The target is a bacterial VOC domain-containing protein.

Target sequence: MNARIGHLTYNVRAANLPFYTNLLTFLELPTIYADDTMVGVAGKGGESLWFGTDGKDLANDYDGPGVNHLAFATETQGEVDLAVEYLKAQGIHGLFGTPCHRPDFPGEEGETYYQVMFESPDRILFEIVYTGPKS

Starting minibinder: MTEEELEEYTELIEEIMPDYDDPEAARELAEAVIENGITLEQLRAFDQYYKDNDISYSEEMSPSDFIMIFKHVMRRRQ

This is the structural model for those sequences.
């Protein structure tokens, strides 16, 4: 068996679709398709990520069964700092004491796990994270 | 599906998606389109929707991405 993660789809409220489109543009993920009701972007491994607006208008609870969060990995520590600035400009603050370093997650000297976690307007939990040499 | 049918769909895909210029990729998409019961007339209507809305075909689009987008687009046109 040689399966890969193929794609992930989220249902979001139609009024909030611009939040996801703007976030994905900021993250520089290549657009596969976009209109006023759906957006899809490509990952570097051939996987895709989609946000559509055809779902039921129900509250999200990421502490219940289902997806807890999605993480976007960055190439550098500084890109997490740029993401924190982007989120602040949108009036969004980090949750759970982030942005922060978690140097004990990698378990190797000189390495870090540097993250920011935040909620969308639909209360979908995201993370933007760098793992690698601490700079 | 027949070889003639596959060639006809592949040629249309190459016509409407010129940046989808890997012949193996165009043929793979043609197979997915035929297997999903999408007609040549529907493909041309789908392409017209893209043109009318200034939407570009992505080189990152897989056959399964296309089928999902196709169903989405054709539903909106109704």
């Amino acid at each position: 068996m040689n399966a890969r993660i193929g794609h992930l789809t989220y249902n979001v409220r139609a009024a909030n679709l611009p939040f996801y489109t703007n976030l994905l543009t900021f993250l520089e993920l290549p657009t596969i398709y976009a209109d006023d009701t759906m957006v899809g972007v490509a990952g570097k491994g051939g996987e895709s990520l989609w946000f559509g607006t055809d779902g039921k208008d129900l509250a999200n609870d990421y502490d219940g069964p289902g997806v807890n969060h999605l993480a976007f990995a960055t190439e550098t520590q500084g890109e997490v700092d740029l993401a924190v600035e982007y989120l602040k400009a949108q009036g969004i603050h980090g949750l759970f004491g982030t942005p922060c370093h978690r140097p004990d997650f990698p378990g190797e000297e000189g390495e870090t796990y540097y993250q920011v976690m935040f909620e969308s307007p639909d209360r979908i939990l995201f993370e933007i994270v760098y793992t690698g040499p601490k700079s | 599906m027949t070889e003639e049918e596959l060639e006809e769909y592949t040629e249309l895909i190459e016509e409407i998606m010129p940046d989808y210029d890997d012949p193996e990729a165009a043929r793979e998409l043609a197979e997915a389109v035929i297997e999903n019961g999408i007609t040549l007339e529907q493909l041309r209507a789908f392409d017209q929707y893209y043109k009318d809305n200034d939407i570009s075909y992505s080189e990152e689009m897989s056959p399964s991405d296309f089928i999902m987008i196709f169903k989405h687009v054709m539903r909106r046109r109704q």

All structures and effects on binding here come from a prediction model, so they are plausible estimates and not measurements.

## Y50F, I55Q and R75V

What happens when the binder takes Y50F, I55Q and R75V together?

The modelled interface deteriorates sharply, and the starting design remains the running best. There, binder Y50 and I55 rest against target Y33, while binder R75 forms a salt bridge with target D54. The mutant cannot be placed reliably on the target. Valine cannot make that salt bridge, but any of the swaps could contribute.

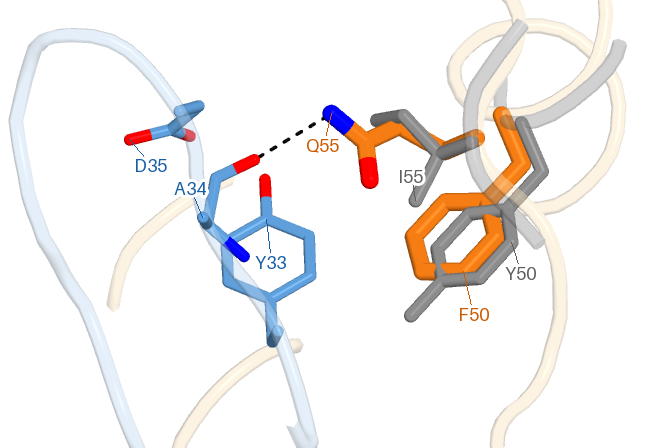
I55Q and Y50F near target Y33, A34 and D35, with old side chains in gray, new ones in orange and target residues in blue. Here and below, any dashes link polar atoms that lie close in one sampled model; the description keeps to bonds found in a majority of the models.

## M68V and R76Y

How do M68V and R76Y, both in the binder's fourth helix, fare?

They are expected to hurt and are dropped. V68 still touches target W50, as methionine does. Binder R76, however, pairs with D35 and D36 of the target, and tyrosine trades those salt bridges for packing and a hydrogen bond with target D54. Losing the positive charge beside two acids is a likely cost.

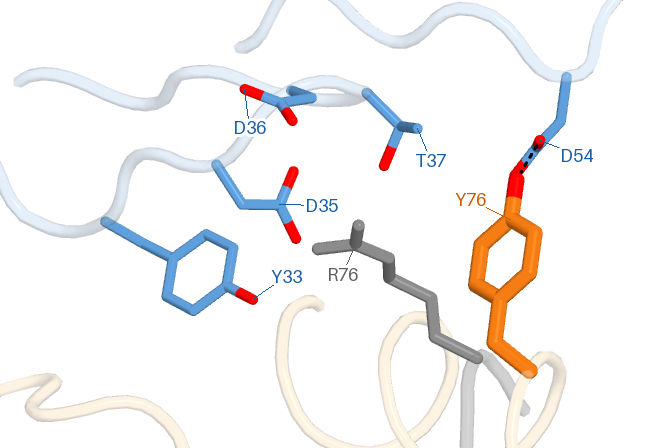
R76Y with target D35, D36 and D54.

## E60D and R76K

What do E60D and R76K do to the binder?

The modelled interface improves, making this mutant the running best. In the binder's loop, the shorter D60 keeps the contact with target A42, and on the fourth helix K76 keeps the salt bridges to target D35 and D36. Charges and partners are unchanged, so the contacts do not explain the gain.

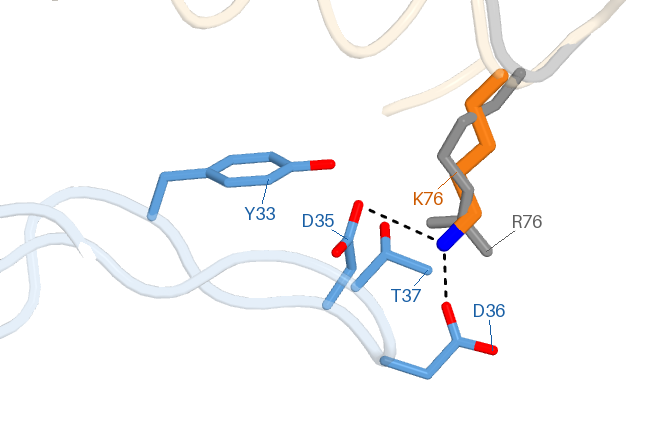
R76K beside target D35, D36 and T37.

## Y49F and I69T

How does the binder respond to Y49F with I69T?

The predicted effect is negative, and neither swap is kept. Position 49, in the third helix, only grazes the target with either ring. Binder I69 lies against target Y33 and W50, whereas the smaller, more polar threonine reaches only Y33, which probably leaves this aromatic patch less well covered. Binder K76 also loses its salt bridge to target D35.

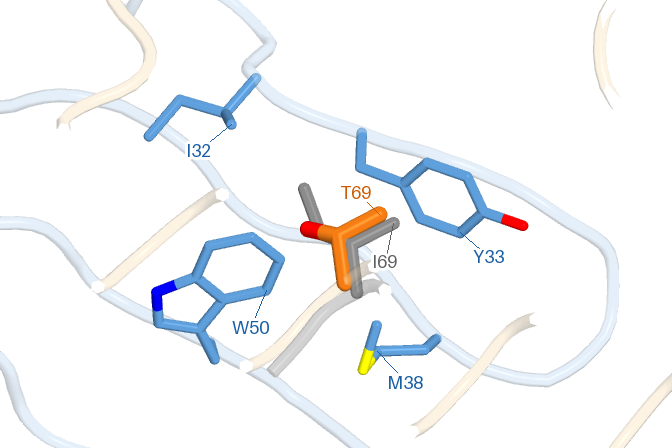
I69T among target I32, Y33, M38 and W50.

## M68I and R75K

What if the fourth helix carries M68I and R75K?

The pair is expected to help and joins the running best. Binder M68 touches target H7 and W50, and the branched isoleucine adds target M38. K75 preserves the salt bridge with target D54, while binder K76 gains a hydrogen bond to target T37. A closer hydrophobic fit against the target's strands is a reasonable explanation, though the two swaps are not tested apart.

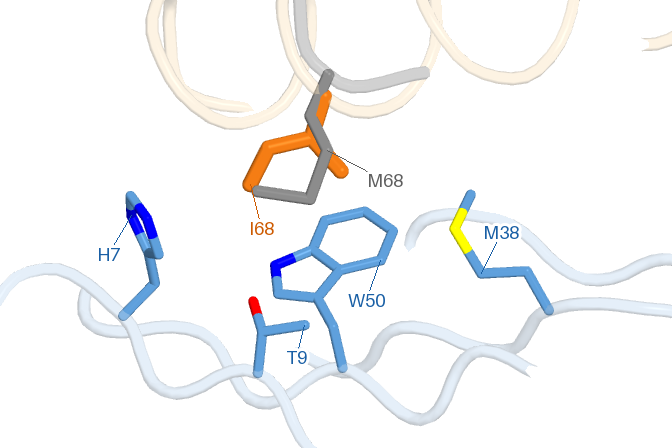
M68I with target H7, M38 and W50.

## I68V and H72L

Where do I68V and H72L take the design?

The predicted effect is strongly negative, so the running best stands. Binder H72 contacts target Y33, D35, T37 and M38, with hydrogen bonds to D35 and T37. Leucine's side chain cannot form such bonds and touches only target M38 and W50, while the smaller V68 loses target M38.

The binder also shifts, separating its M61 from target I32 and breaking the hydrogen bond between its D65 and target S48. This suggests that histidine's polar contacts help hold the helix in position.

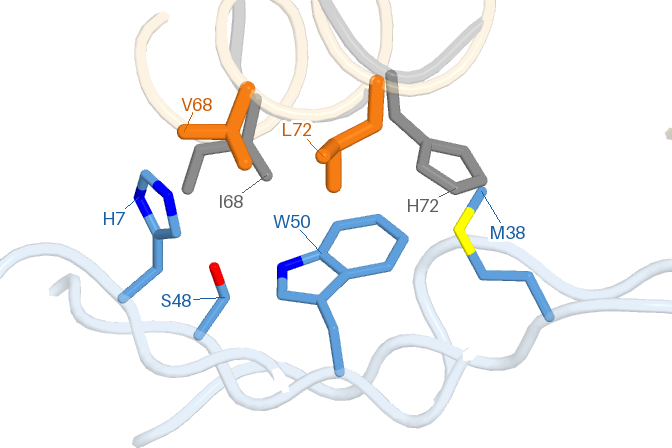
H72L and I68V near target H7, M38, S48 and W50, with the old binder laid onto the new pose.

## S58T and D65F

What comes of combining S58T with D65F?

The modelled interface deteriorates badly, and the mutant is set aside. In the running best, binder S58 and D65 both touch target I32, and D65 also lies against target W50 and hydrogen-bonds to target S48. No dependable arrangement emerges for the mutant. Phenylalanine may be too bulky here and cannot supply that hydrogen bond, although S58T may share the blame.

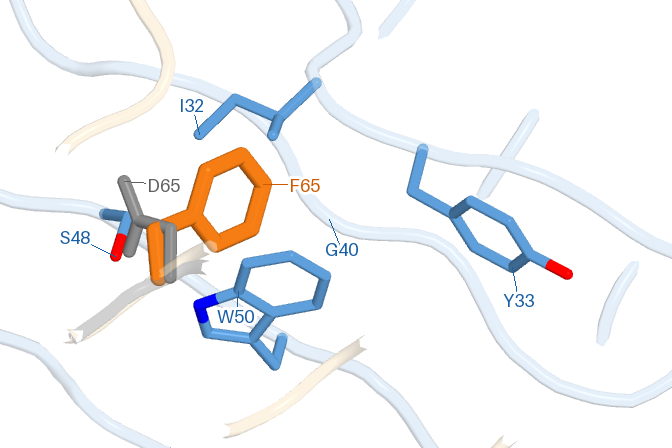
D65F near target I32, S48 and W50, with the mutant laid onto the earlier design's pose.

## D60F and I68F

What is the effect of two phenylalanines, D60F and I68F?

They are expected to hurt, and the running best is unchanged. F60 retains the loop's contact with target A42 and adds target P30. F68 holds on to target M38 and W50 but loses H7. Binder S58 gains a hydrogen bond to the backbone of target T31, so new contacts alone evidently do not ensure a better prediction.

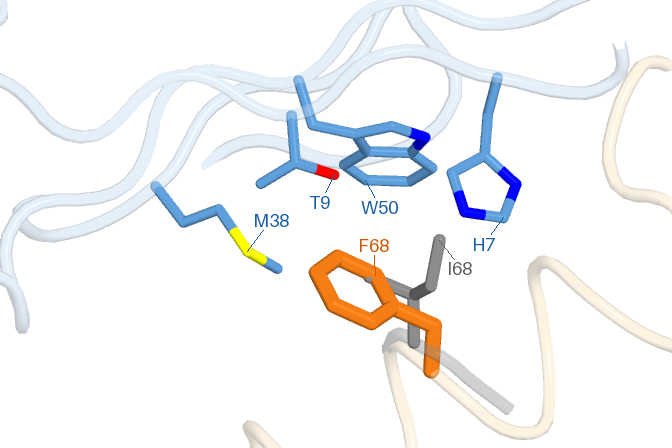
I68F with target H7, T9, M38 and W50.

## I55F and I68F

And if I68F is paired with I55F?

Again the predicted effect is negative, and both swaps are discarded. F55 meets target Y33 as isoleucine does, and F68 exchanges target H7 for T9. Binder Y49 gains a hydrogen bond to target Y33, but binder H72 loses its packing against target D35 and T37, as binder K76 does against D35. The larger rings may nudge the fourth helix out of its close fit.

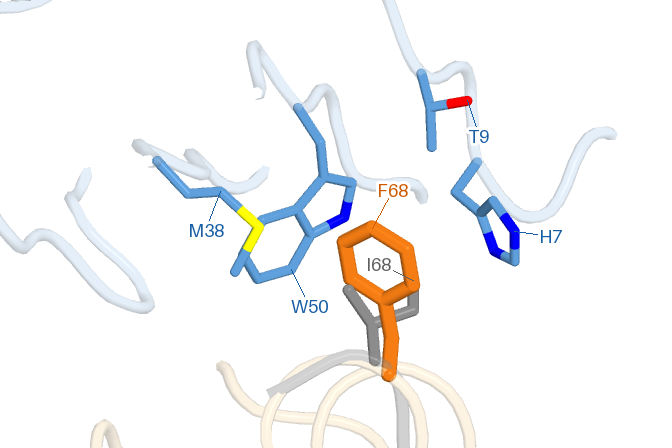
I68F among target H7, T9, M38 and W50.

## D60N and S64D

What does moving a negative charge through D60N and S64D do?

The predicted effect is roughly neutral, and the running best stays. N60 touches target A42 just as aspartate does. Binder S64 only brushes target H7, and D64 finds no lasting partner. Elsewhere, binder S58 gains a hydrogen bond to the target's T31 backbone, and binder H72 loses packing against target D35. The charge at position 60 appears dispensable, at least in this combination.

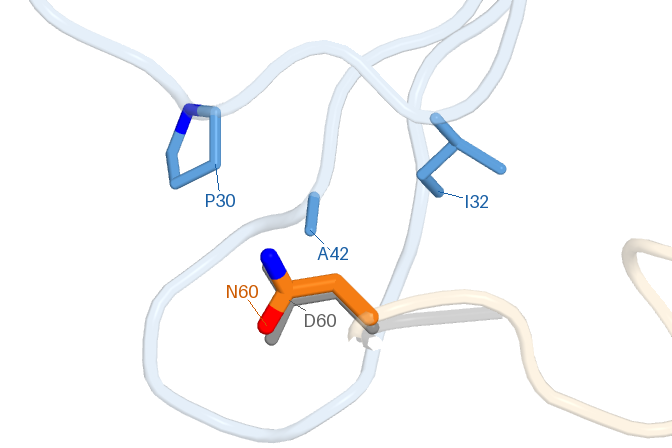
D60N beside target P30, I32 and A42.

## A26L, I55K and R77L

How does a mutant with A26L, I55K and R77L compare?

The predicted effect is positive, and all three swaps are carried forward. K55 still lies against target Y33 and adds a hydrogen bond to the backbone of target A34. Lysine suits this double role, having a long hydrocarbon stem and a polar tip. Binder Y49 now also settles against target Y33 and hydrogen-bonds to it.

Binder positions 26 and 77 make no sustained target contact before or after, though their leucines could act through the binder's own fold.

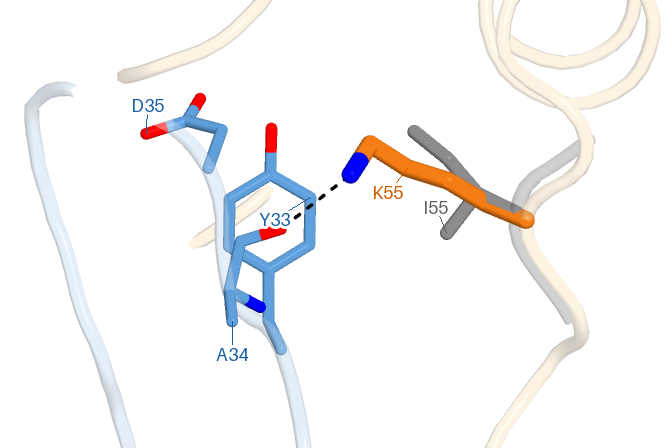
I55K with target Y33, A34 and D35.

## Y49V, Y50F and I68L

What follows from Y49V, Y50F and I68L?

The modelled interface deteriorates, so none is retained. V49 gives up both the packing and the hydrogen bond with target Y33, although binder F50 still touches that ring. L68 keeps target M38 and W50 but misses H7, and binder K76 loses packing against target D35. Leucine matches isoleucine in size, hinting that shape matters at 68, but the loss at 49 could equally explain the result.

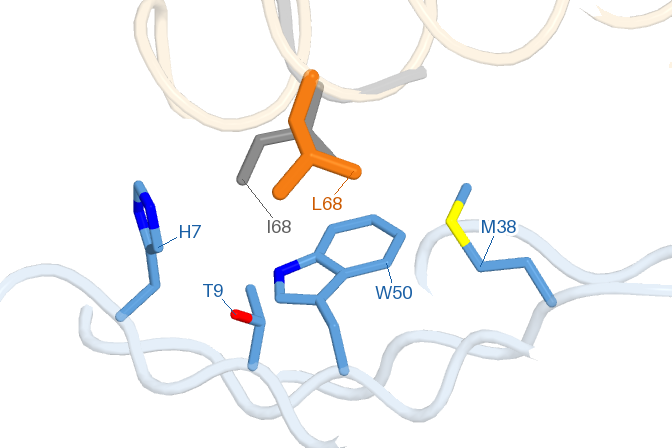
I68L near target H7, M38 and W50.

## Y50V and K75Q

How does the design fare with Y50V and K75Q?

These swaps are expected to hurt considerably and are not adopted. V50 no longer reaches target Y33, and binder Y49 and K55 lose their hold on it too. Neutral Q75 only skims target D54, where lysine makes a salt bridge.

Binder Y57 moves onto target Y33, and binder S58 forms a backbone hydrogen bond with target I32, but these do not compensate. The ring at binder position 50 may help organize its neighbors.

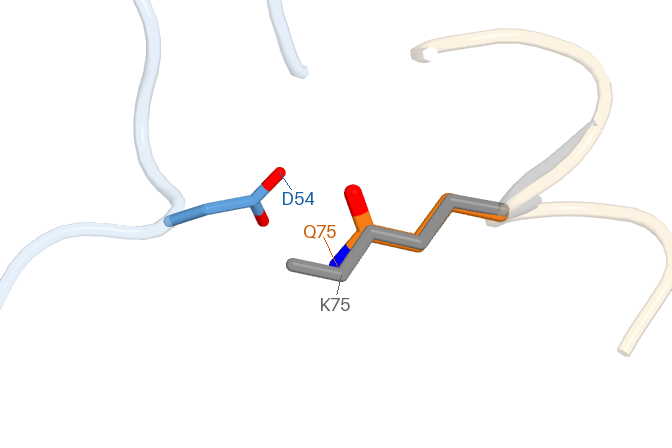
K75Q beside target D54.

## K55D, S58Y and I69L

What about K55D, S58Y and I69L together?

The predicted effect is markedly negative, leaving the running best in place. The mutant's position on the target is too uncertain to read new contacts from. The swaps alter binder K55 at target Y33 and A34, binder S58 at target I32, and binder I69 at target Y33 and W50. Aspartate lacks lysine's reach and its hydrogen bond donor, and might be repelled by target D35, but its share cannot be separated from the others.

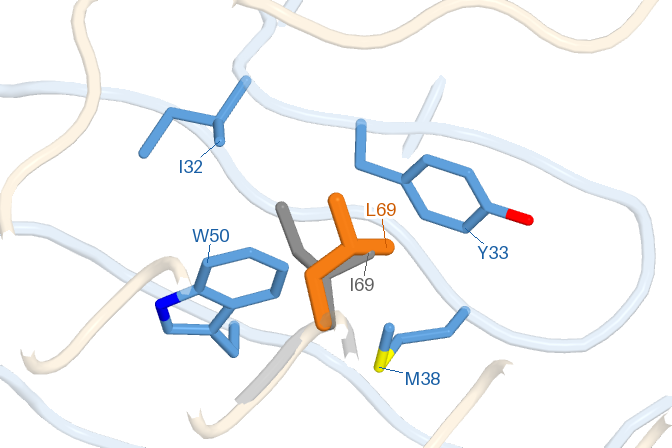
I69L with target I32, Y33, M38 and W50.

## H72E and K76R

What do H72E and K76R change near the binder's C-terminus?

The modelled interface deteriorates severely, and the pair is rejected. E72 keeps a hydrogen bond to target T37 and contact with M38, but loses target Y33 and D35 and puts a negative charge near target D54. R76 bridges only to target D35, whereas lysine also engages D36 and T37.

Arginine at 76 reaches both acids in the starting design, so glutamate in these acidic surroundings seems the likelier problem.

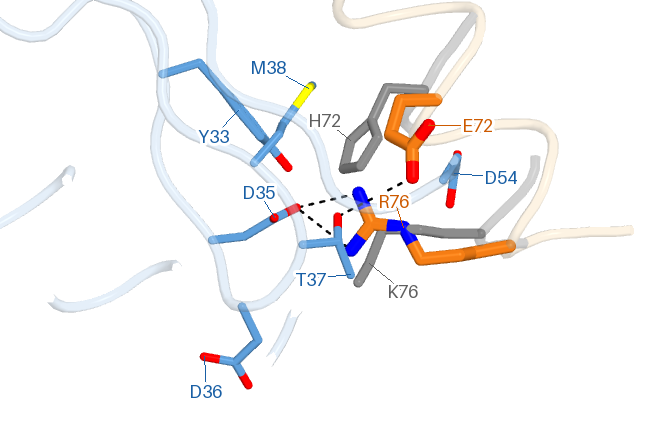
H72E and K76R among target Y33, D35, D36, T37, M38 and D54.

## Y50F, D65T and I68V

What results from Y50F, D65T and I68V?

The combination is expected to hurt greatly and is not kept. The prediction settles on no trustworthy placement. In the running best, binder Y50 touches target Y33, D65 hydrogen-bonds to target S48, and I68 spans target H7, M38 and W50. Both mutants that replace D65 lose a reliable placement, which points to a role for aspartate, although each carries other swaps.

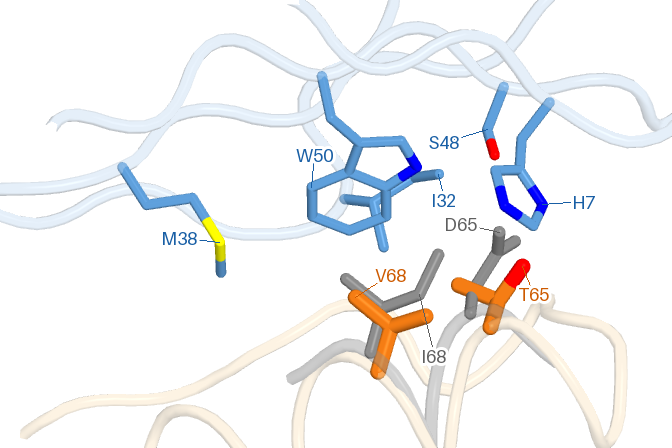
D65T and I68V near target H7, I32, M38, S48 and W50.

## S58I and D60M

What happens when S58I and D60M make the binder's loop more hydrophobic?

The predicted effect is negative, and the running best holds. I58 touches target I32 as serine does, and M60 adds target P30 to the contact with A42. The contacts offer no clear cause. As in the mutant with D60F, reaching target P30 with a greasy side chain comes with no overall gain.

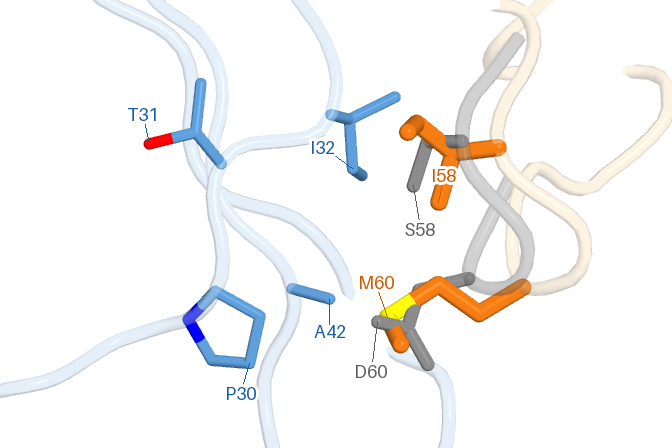
D60M and S58I with target P30, T31, I32 and A42.

## The overall best

Which design comes out ahead?

It is the one carrying A26L, I55K, E60D, M68I, R75K, R76K and R77L. Its modelled interface improves greatly on the start and is predicted with confidence.

Final sequence: MTEEELEEYTELIEEIMPDYDDPEALRELAEAVIENGITLEQLRAFDQYYKDNDKSYSEDMSPSDFIIIFKHVMKKLQ

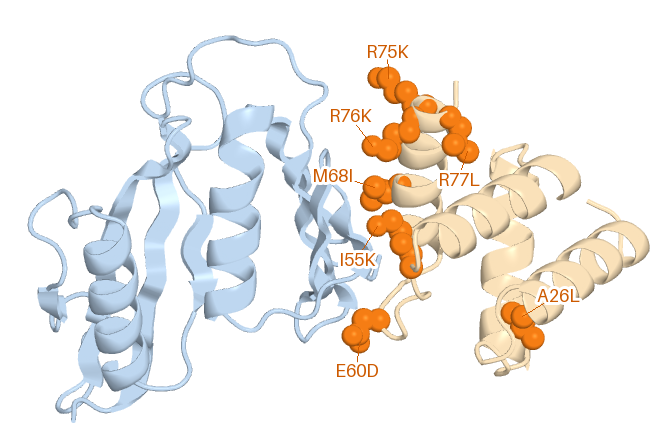
The whole final complex, with the target in pale blue, the binder in pale orange and side chains that differ from the start as orange spheres.

## What the target wants

What do the predictions favor in a binder?

Since swaps always come in groups, each preference is an inference. At the center, the predictions favor a helix with compact hydrophobic side chains against the target's strands: binder I68 on target H7, M38 and W50, and binder I69 on target Y33 and W50. Binder Y49, Y50, K55 and V73 also surround target Y33, with aromatic rings favored at 49 and 50 and a long hydrogen bond donor at 55. Binder S58 and M61 cover target I32.

Polar contacts frame this patch. Binder D65 hydrogen-bonds to target S48, and binder H72 to target D35 and T37. Positive charges at binder 75 and 76, both lysines in the best design, meet target D54, D35 and D36.

The predictions disfavor replacing binder D65 or H72, removing those positive charges, shrinking the aromatic residues, exchanging isoleucine at 68 or 69 for the other shapes tried, and placing large hydrophobic side chains at loop positions 58 and 60.